# An antibody Fv against the helical face of RelE

The surface covered by the binder was a largely helical face of the addiction module toxin RelE from unclassified Acidobacteriota, where nonpolar side chains lay beside charged ones. All structures and binding outcomes here were computed by prediction, and none was measured experimentally.

Target sequence: MIIITEERLIEYTKQHPDAASSLLRWGALVRAAKWRNVADTRRTFSHADPVGQCTIFNIKGNDYRLITGIDYGLQTVSLKHFLTHSEYNRGGWKKNC

Starting Fv: VH: QVQLQESGPGLVAPSQSLSITCTVSGFSDTWSLDNWVRQPPGKGLEWLGMIIFVDFKFYNSALKSRLSISKDNSKSQVFLKMNSLHTDDTARYYCARLDASGNEYWGQGTTLTVSS VL: DIVLTQSPASLSASVGETVTITCRASGNVGNFFAWYQQKQGKSPQLLVYSTNKLADGVPSRFSGSGSGTQYSLKINSLQPEDFGSYYCQHDENNEETFGGGTKLEIK

Modelled complex:
């Protein structure tokens, strides 16, 4: 998969330095993957959660949520939000999904 | 083909400083995690520290005050510095890289002996 | 800091046997849990990443499992080339801590 706006991983790492290795390893697994559908995504990340047009990943256990858009036809993953557990539970991110 | 090679002084006196260079041949990438790991003779692996992306640096908490890791992407090199050497710093020192595609590479290691 | 307690420290087994090496973490670790093989005089080599995924070229007789604080490496039908040292490792909280290692010897 191709990560569009991949520079946002560095921005997210600046915001939450404790997630640095988790974000890098997430990116590496995504770039190595060739997902055709959500079932393939869940084979790579078993807790991946499709919500509307978004797919949500857990980063650094349950500490963070990475909100993405996946285009299976174009083989792209766009980065939308990187949220703490509490920010995620407020639900404001759903308006962009 | 990605290859990693460590180069260092081999023999150093106690209280001196260590500098080891890891040269990465092949494609250079800012989307990497670069590790330093050592292994004392007959003992297990000990993680020293890492540099993630360009300059996010993390160290083994027991050694943090003596360690410095840096990277020069224009030269495809990763550097380890360690101050105030002790004889128990005698070990084989490895660099390792996790690249943007999830491939992992290890150097062959370089031996450091700390002795008077 | 997460501490990995690996057991056993050494293990003797015969070719064709099945062995299991375990690793206990002092706290929950994420999915980025790995196993390495090191043959005498060689650099460590990745066997298993992301808990249960085999690295390229690793035979299917190797398998990893675990979650939370308990992780295992299983080697079915031991071959002569499998003897050496094994290390568990996690990448959590920007640390890449190794277990103490398990030396697997021929009986």
């Amino acid at each position: 998969m191709i990560i569009i706006t991949e520079e946002r991983l560095i921005e997210y790492t600046k915001q939450h330095p404790d997630a640095a290795s988790s974000l890098l390893r997430w990116g590496a697994l995504v770039r190595a993957a060739k997902w055709r559908n959500v079932a393939d995504t869940r084979r790579t990340f078993s807790h991946a959660d499709p919500v509307g047009q978004c797919t949500i990943f857990n980063i650094k256990g349950n500490d963070y949520r990475l909100i993405t858009g996946i285009d299976y036809g174009l083989q792209t993953v766009s980065l939308k939000h990187f949220l703490t557990h509490s920010e995620y539970n407020r639900g404001g991110w759903k308006k962009n999904c | 083909q990605v290859q990693l090679q460590e180069s260092g002084p081999g023999l150093v006196a106690p209280s001196q400083s260590l500098s080891i260079t890891c040269t990465v041949s092949g494609f250079s990438d800012t989307w990497s995690l670069d590790n330093w790991v050592r292994q004392p003779p007959g003992k297990g692996l000990e993680w020293l520290g890492m540099i993630i992306f360009v300059d996010f640096k993390f160290y083994n908490s027991a050694l943090k005050s003596r360690l410095s890791i840096s990277k020069d992407n224009s030269k495809s090199q990763v550097f380890l510095k360690m101050n105030s050497l002790h004889t128990d710093d005698t070990a084989r020192y490895y660099c390792a890289r996790l690249d943007a595609s999830g491939n992992e590479y290890w150097g062959q290691g370089t031996t450091l002996t700390v002795s008077s | 800091d997460i501490v990995l307690t690996q057991s056993p420290a050494s293990l003797s087994a015969s070719v064709g046997e099945t062995v299991t090496i375990t690793c206990r973490a002092s706290g929950n670790v994420g999915n980025f849990f790995a196993w390495y093989q090191q043959k005498q005089g060689k650099s460590p080599q990745l066997l298993v990443y992301s808990t249960n995924k085999l690295a390229d070229g690793v035979p299917s007789r190797f398998s990893g499992s675990g979650s939370g604080t308990q992780y295992s490496l299983k080697i079915n039908s031991l071959q002569p080339e499998d003897f050496g040292s094994y290390y568990c490792q996690h990448d959590e909280n920007n640390e890449e801590t190794f277990g103490g290692g398990t030396k697997l010897e021929i009986k």

Binder residues carry H: for the heavy chain or L: for the light chain, and target residues have no prefix. Numbering is sequential along each chain and follows no antibody scheme.

In the starting model, the heavy chain covered I10, T13, A20 and L24 and reached R31, while the light chain lay over P17 to S22, R25 and K60. Each step applied one or more substitutions to the working design, the best obtained up to that point, and was compared with it.

## The light-chain loops and the surface from L24 to A28

Step 1 introduced L:S50E/L:E92W/L:N94R. L:S50 had grazed L29 and L:E92 had grazed K60 and G61, while L:N94 hydrogen-bonded to the backbone of P17, A20 and S21. The predicted verdict was a large loss. No reliable pose emerged. Replacing the closely fitted asparagine with a long arginine was a plausible cause, although the three substitutions were not separated.

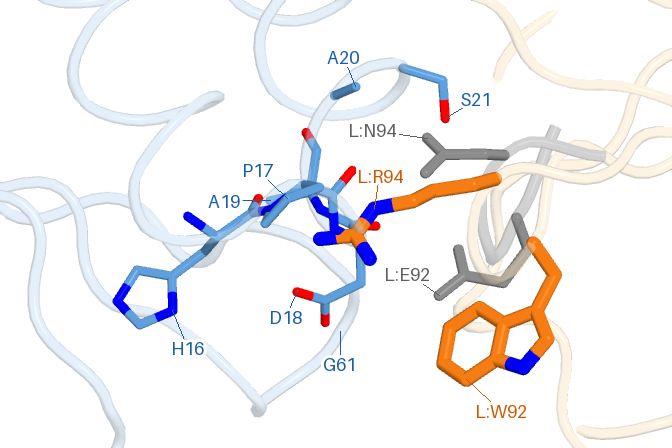
L:N94R and L:E92W near P17, D18, S21 and G61, with old side chains gray, new ones orange and target residues blue. In every panel, a dashed line is a polar contact in that particular model; the text goes by what most predictions agree on, which may be fewer bonds.

Step 2 made H:L33F in CDR-H1, where the leucine had rested against L24. The working design was predicted to remain much the better binder. The variant could not be placed with confidence. Phenylalanine is also hydrophobic, so its larger, rigid ring probably did not fit the space.

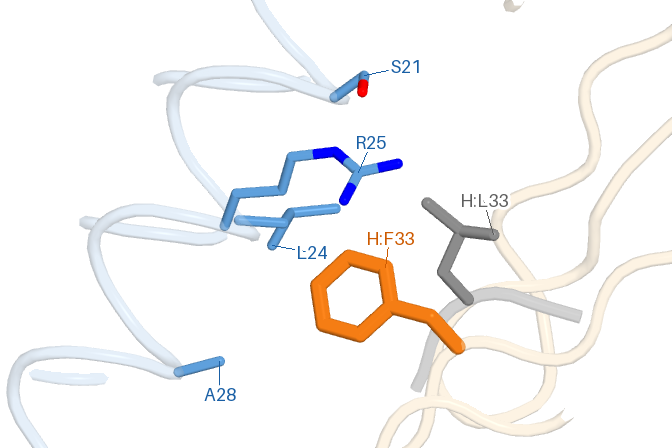
H:L33F beside S21, L24, R25 and A28.

Step 3 made H:G102A in CDR-H3, at a glycine that had only brushed A28. Predicted binding was higher, and the variant became the working design. The alanine packed against A28, although H:L98 lost its contact with L24. The added methyl group probably filled a small nonpolar gap and may also have stiffened the loop.

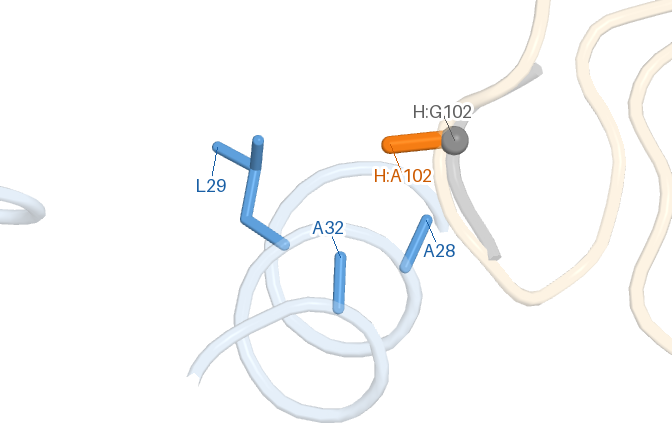
H:G102A beside A28, L29 and A32.

Step 4 tested H:L33Q, replacing the leucine that lay against L24. The computed result was a large loss. Glutamine still packed on L24, and H:L98 regained contact with it, so the contacts alone did not explain the drop. Burying a polar amide against a hydrocarbon side chain was the likely cost.

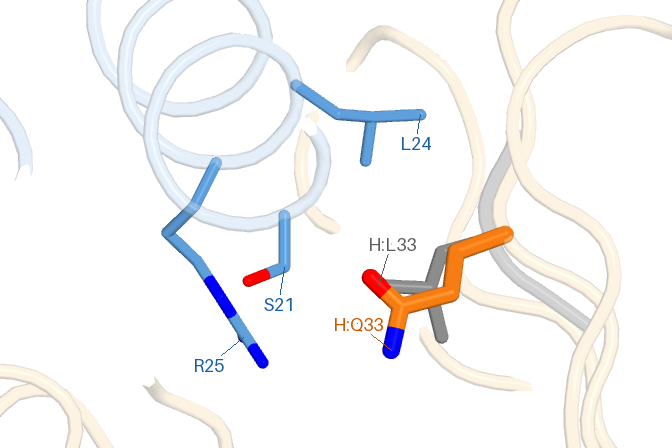
H:L33Q beside S21, L24 and R25.

## CDR-H1, CDR-H2 and the patch around I10 and L24

Step 5 combined H:S32A/H:L33A/H:F53E. H:S32 had skimmed L24, H:L33 had packed on it, and H:F53 had spanned I10, T13 and L24. The working design was expected to bind far better than this variant. The prediction gave no dependable pose. Shortening the leucine and putting a charge in place of the ring probably stripped the patch of its nonpolar cover.

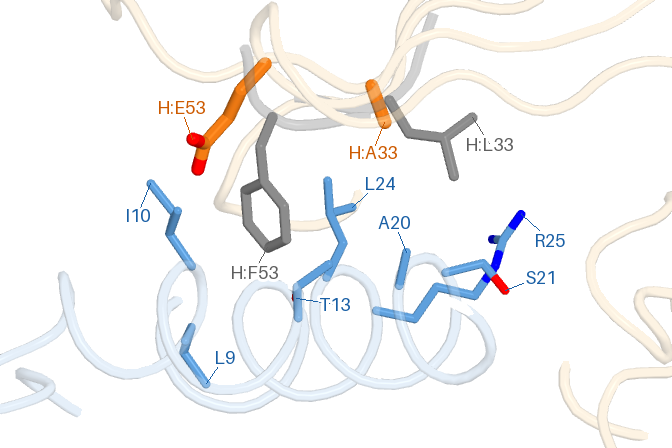
H:F53E and H:L33A near I10, T13, A20 and L24.

Step 6 made H:F53L alone, exchanging the ring over I10, T13 and L24 for a smaller hydrophobic group. Modelled binding was lower, and the phenylalanine was kept. Leucine only just reached I10. H:W31 gained L24 but lost E6, and new contacts formed from H:A100 to R31 and from the L:E92 backbone to S22. These apparently could not replace a ring broad enough to bridge both helices.

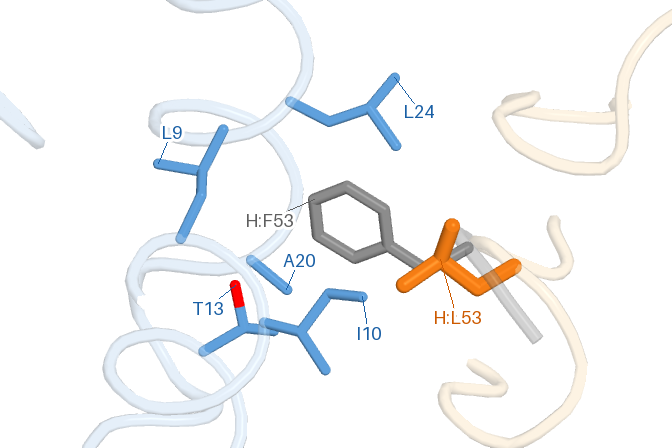
H:F53L beside I10, T13 and L24.

Step 7 made H:S32I, at the serine that had been in marginal contact with L24. The prediction came out as a large loss. Isoleucine packed on A28 and L29, but the binder shifted. H:F53 picked up E6 and L9, while H:W31 lost E6, I10 and R31. The branched side chain seemed to gain its own contacts by displacing the tryptophan's.

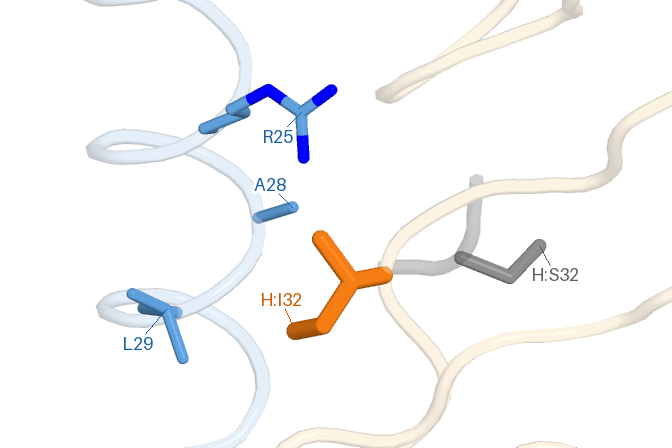
H:S32I beside R25, A28 and L29.

Step 8 introduced H:L33M/H:F53T/L:E96N. The leucine had contacted L24, the phenylalanine had covered I10, T13 and L24, and the glutamate had formed a salt bridge with R25. The working design remained the stronger predicted binder by a wide margin. No trustworthy pose was found. Reduced nonpolar cover and the missing negative charge could both have contributed.

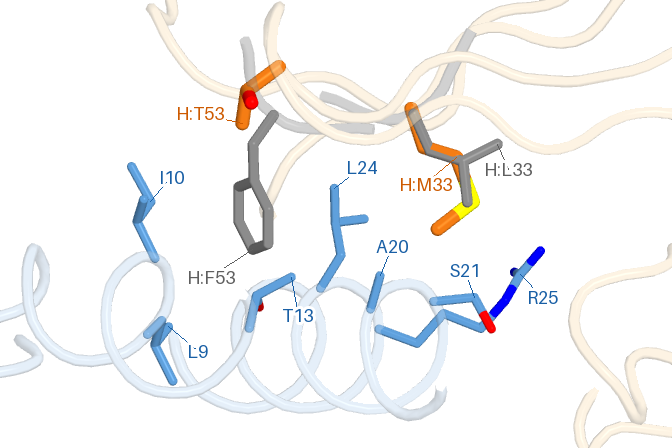
H:F53T and H:L33M near I10, T13, L24 and R25.

Step 9 applied H:W31K/H:F53Y/H:F56N. H:W31 had lain against E6, I10 and R31, H:F53 against I10, T13 and L24, and H:F56 against T13 and K14. Computed binding was far lower. The model did not settle on a pose. Each substitution made an aromatic position more polar, which probably suited this surface poorly, but none could be blamed individually.

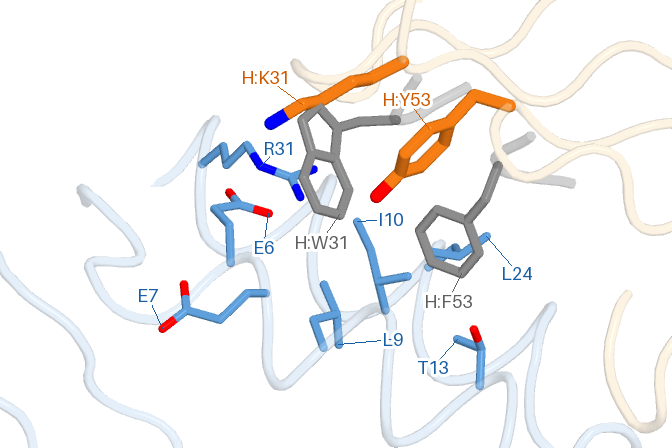
H:F53Y and H:W31K near E6, I10, T13, L24 and R31.

Step 10 tested H:F56I, removing the ring that had rested on T13 and K14. The predicted verdict was a large loss. The variant had no reliable placement. Since isoleucine is also nonpolar, the flat shape and reach of phenylalanine probably mattered, perhaps for lying along the hydrocarbon part of K14.

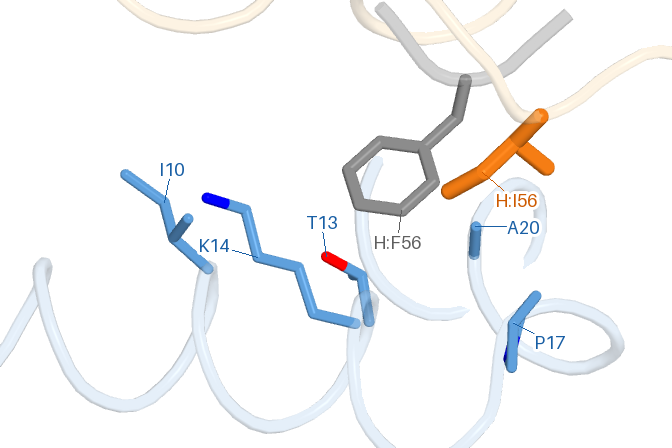
H:F56I beside I10, T13 and K14.

## CDR-L3 and the helix beginning at P17

Step 11 made L:N94Y. In the working design, this asparagine hydrogen-bonded to the backbone of P17, D18, A20 and S21 and to the S21 side chain. The working design was predicted to outperform the variant by far. No confident pose was obtained. Backbone groups at the start of a helix often lack partners, and a compact amide can satisfy them where a bulky ring probably could not.

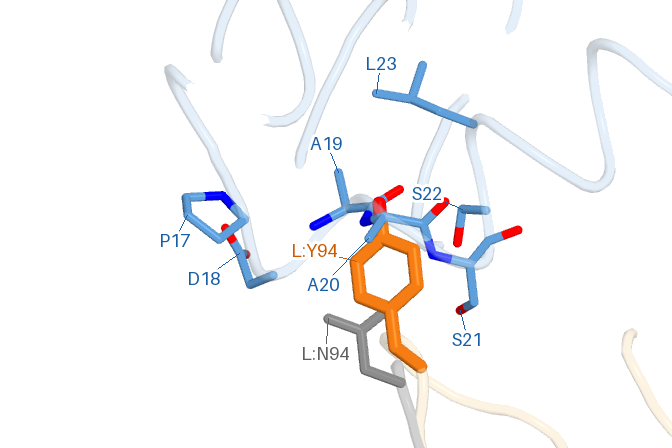
L:N94Y near P17, D18, A20 and S21.

Step 12 combined H:L33Q/L:E92H/L:N94F. H:L33 had packed on L24, L:E92 had lightly touched S22, K60 and G61, and L:N94 had held the hydrogen bonds around P17 to S21. Expected binding was much lower. The pose was unresolved. H:L33Q had already been costly alone, and phenylalanine has no hydrogen-bonding side chain, so the result said little about L:E92H.

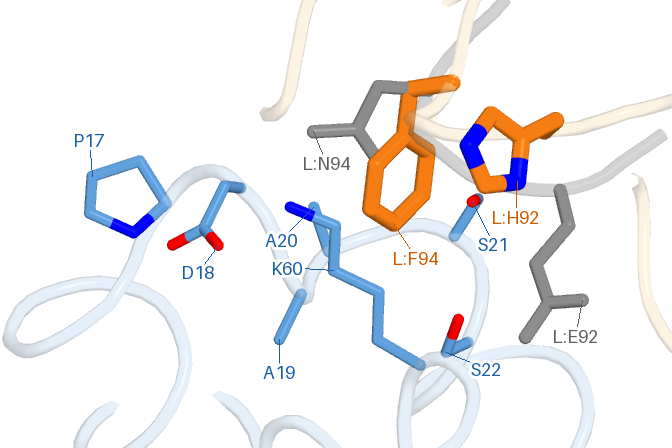
L:N94F and L:E92H near P17, D18, S21, S22 and K60.

## CDR-H3 and the edge at R31

Step 13 made H:S101E, at a serine in faint contact with A28 and A32. The predicted effect was about neutral, and the serine stayed. Glutamate skimmed the same residues and R31 but formed no salt bridge. It probably remained mostly in solvent, where a nearby opposite charge offered little.

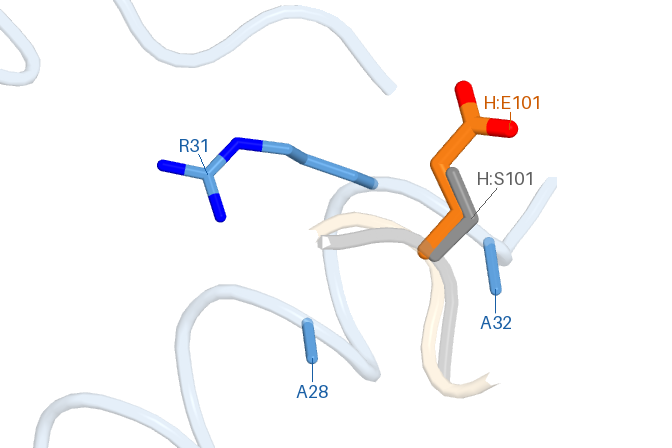
H:S101E beside A28, R31 and A32.

Step 14 introduced H:A100R/H:S101Y/L:E92L. All three original residues had touched the target only lightly: H:A100 at G27, A28 and R31, H:S101 at A28 and A32, and L:E92 at S22, K60 and G61. The variant was predicted to bind far better than the working design and replaced it.

Both H:R100 and H:Y101 packed on R31, and the backbone of H:R100 hydrogen-bonded to it. L:L92 only grazed K60, and some light-chain contacts were lost, including L:F32 with R25 and L:N94 with the A20 backbone. Arginine's long chain and flat end offer a good packing surface, so closer cover of R31 was a likely source of the gain. No substitution was isolated, however, and the credit belonged to the set.

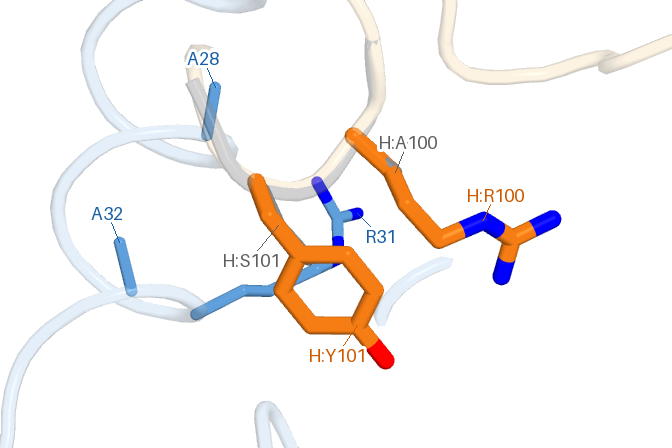
H:A100R and H:S101Y beside A28, R31 and A32.

## The contacts at L24 and R25

Step 15 applied H:L33Q/L:K53I/L:D91Y to the new working design. H:L33 had contacted L24, L:K53 had hydrogen-bonded to the backbone of R43 and T44, and L:D91 had formed a salt bridge with R25. Modelled binding was far lower. No dependable pose resulted. Losing those polar interactions may have added to the penalty already seen for H:L33Q.

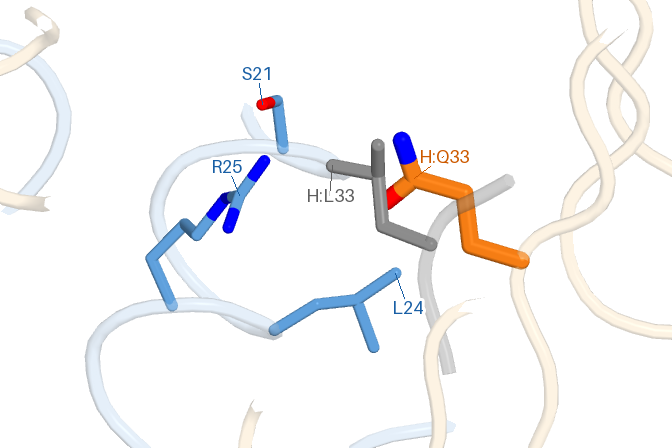
H:L33Q beside S21, L24 and R25.

Step 16 made L:E96Y, replacing the other acidic partner of R25. The computed verdict was a large loss. The variant could not be positioned reliably. Tyrosine removed the salt bridge and added bulk, and either could have mattered. Together with step 8, which included L:E96N, this suggested that R25 needed the negative charge even with L:D91 present.

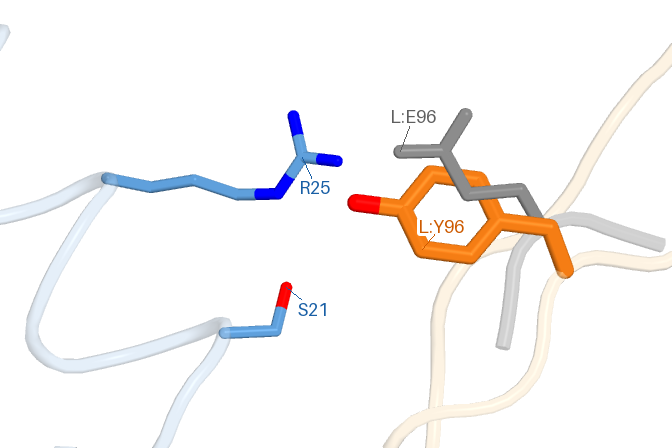
L:E96Y near S21 and R25.

Step 17 tested H:L33Q alone on the current working design, where the leucine still lay against L24. The working design was predicted to be much the better binder. The variant adopted a different pose, with glutamine away from L24 and only brushing A32. The added contacts at R31 apparently could not offset a polar group at this position.

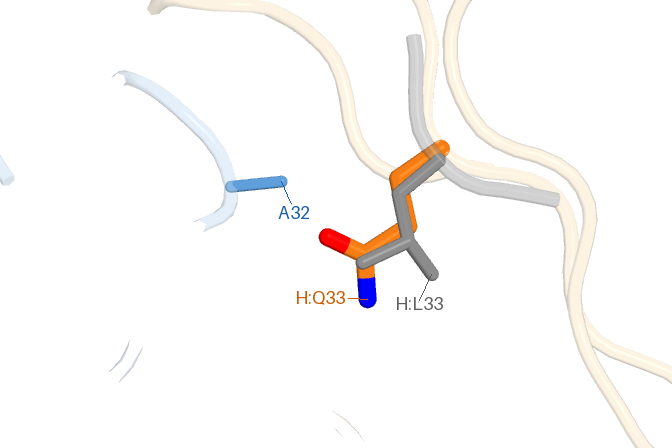
H:L33Q near A32.

## What the target surface favored

The best design came from step 14 and carried H:A100R/H:S101Y/H:G102A/L:E92L. Its interface was modelled with confidence, and its predicted binding was far better than that of the starting Fv.

Final Fv: VH: QVQLQESGPGLVAPSQSLSITCTVSGFSDTWSLDNWVRQPPGKGLEWLGMIIFVDFKFYNSALKSRLSISKDNSKSQVFLKMNSLHTDDTARYYCARLDRYANEYWGQGTTLTVSS VL: DIVLTQSPASLSASVGETVTITCRASGNVGNFFAWYQQKQGKSPQLLVYSTNKLADGVPSRFSGSGSGTQYSLKINSLQPEDFGSYYCQHDLNNEETFGGGTKLEIK

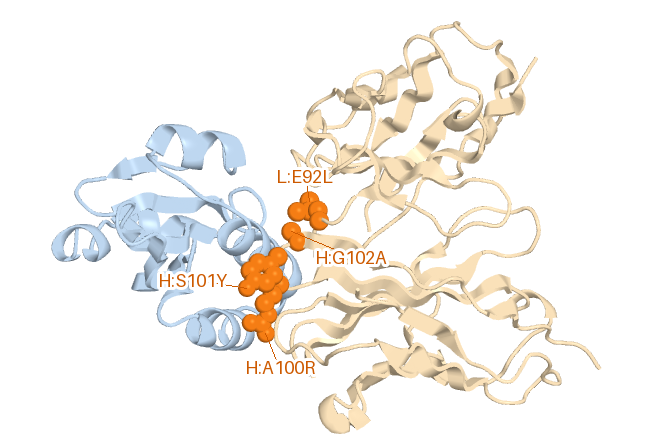
The final complex, with the target pale blue, the binder pale orange and side chains that differ from the start shown as orange spheres.

The predictions favored closely fitted nonpolar cover over I10, T13, K14 and L24. That meant leucine at H:33, where both a larger ring and a polar amide fared badly, and phenylalanine at H:53 and H:56, where smaller aliphatic groups fell short. H:W31 completed this cover, although it was never replaced alone.

On the light chain, they favored a compact amide at L:94 for the backbone around P17 to S21, and an acid at L:96 for R25. L:D91 at R25 and L:K53 at R43 and T44 also belonged to the interface, but were changed only in combination.

The predicted gains came where contact had been light: a methyl group at H:102 against A28, and larger side chains at H:100 and H:101 against R31, introduced together with L:E92L. A negative charge at H:101 alone brought no clear benefit. The predictions argued against a bulky branch at H:32, polar groups over the L24 patch, and large side chains in place of L:N94 or L:E96.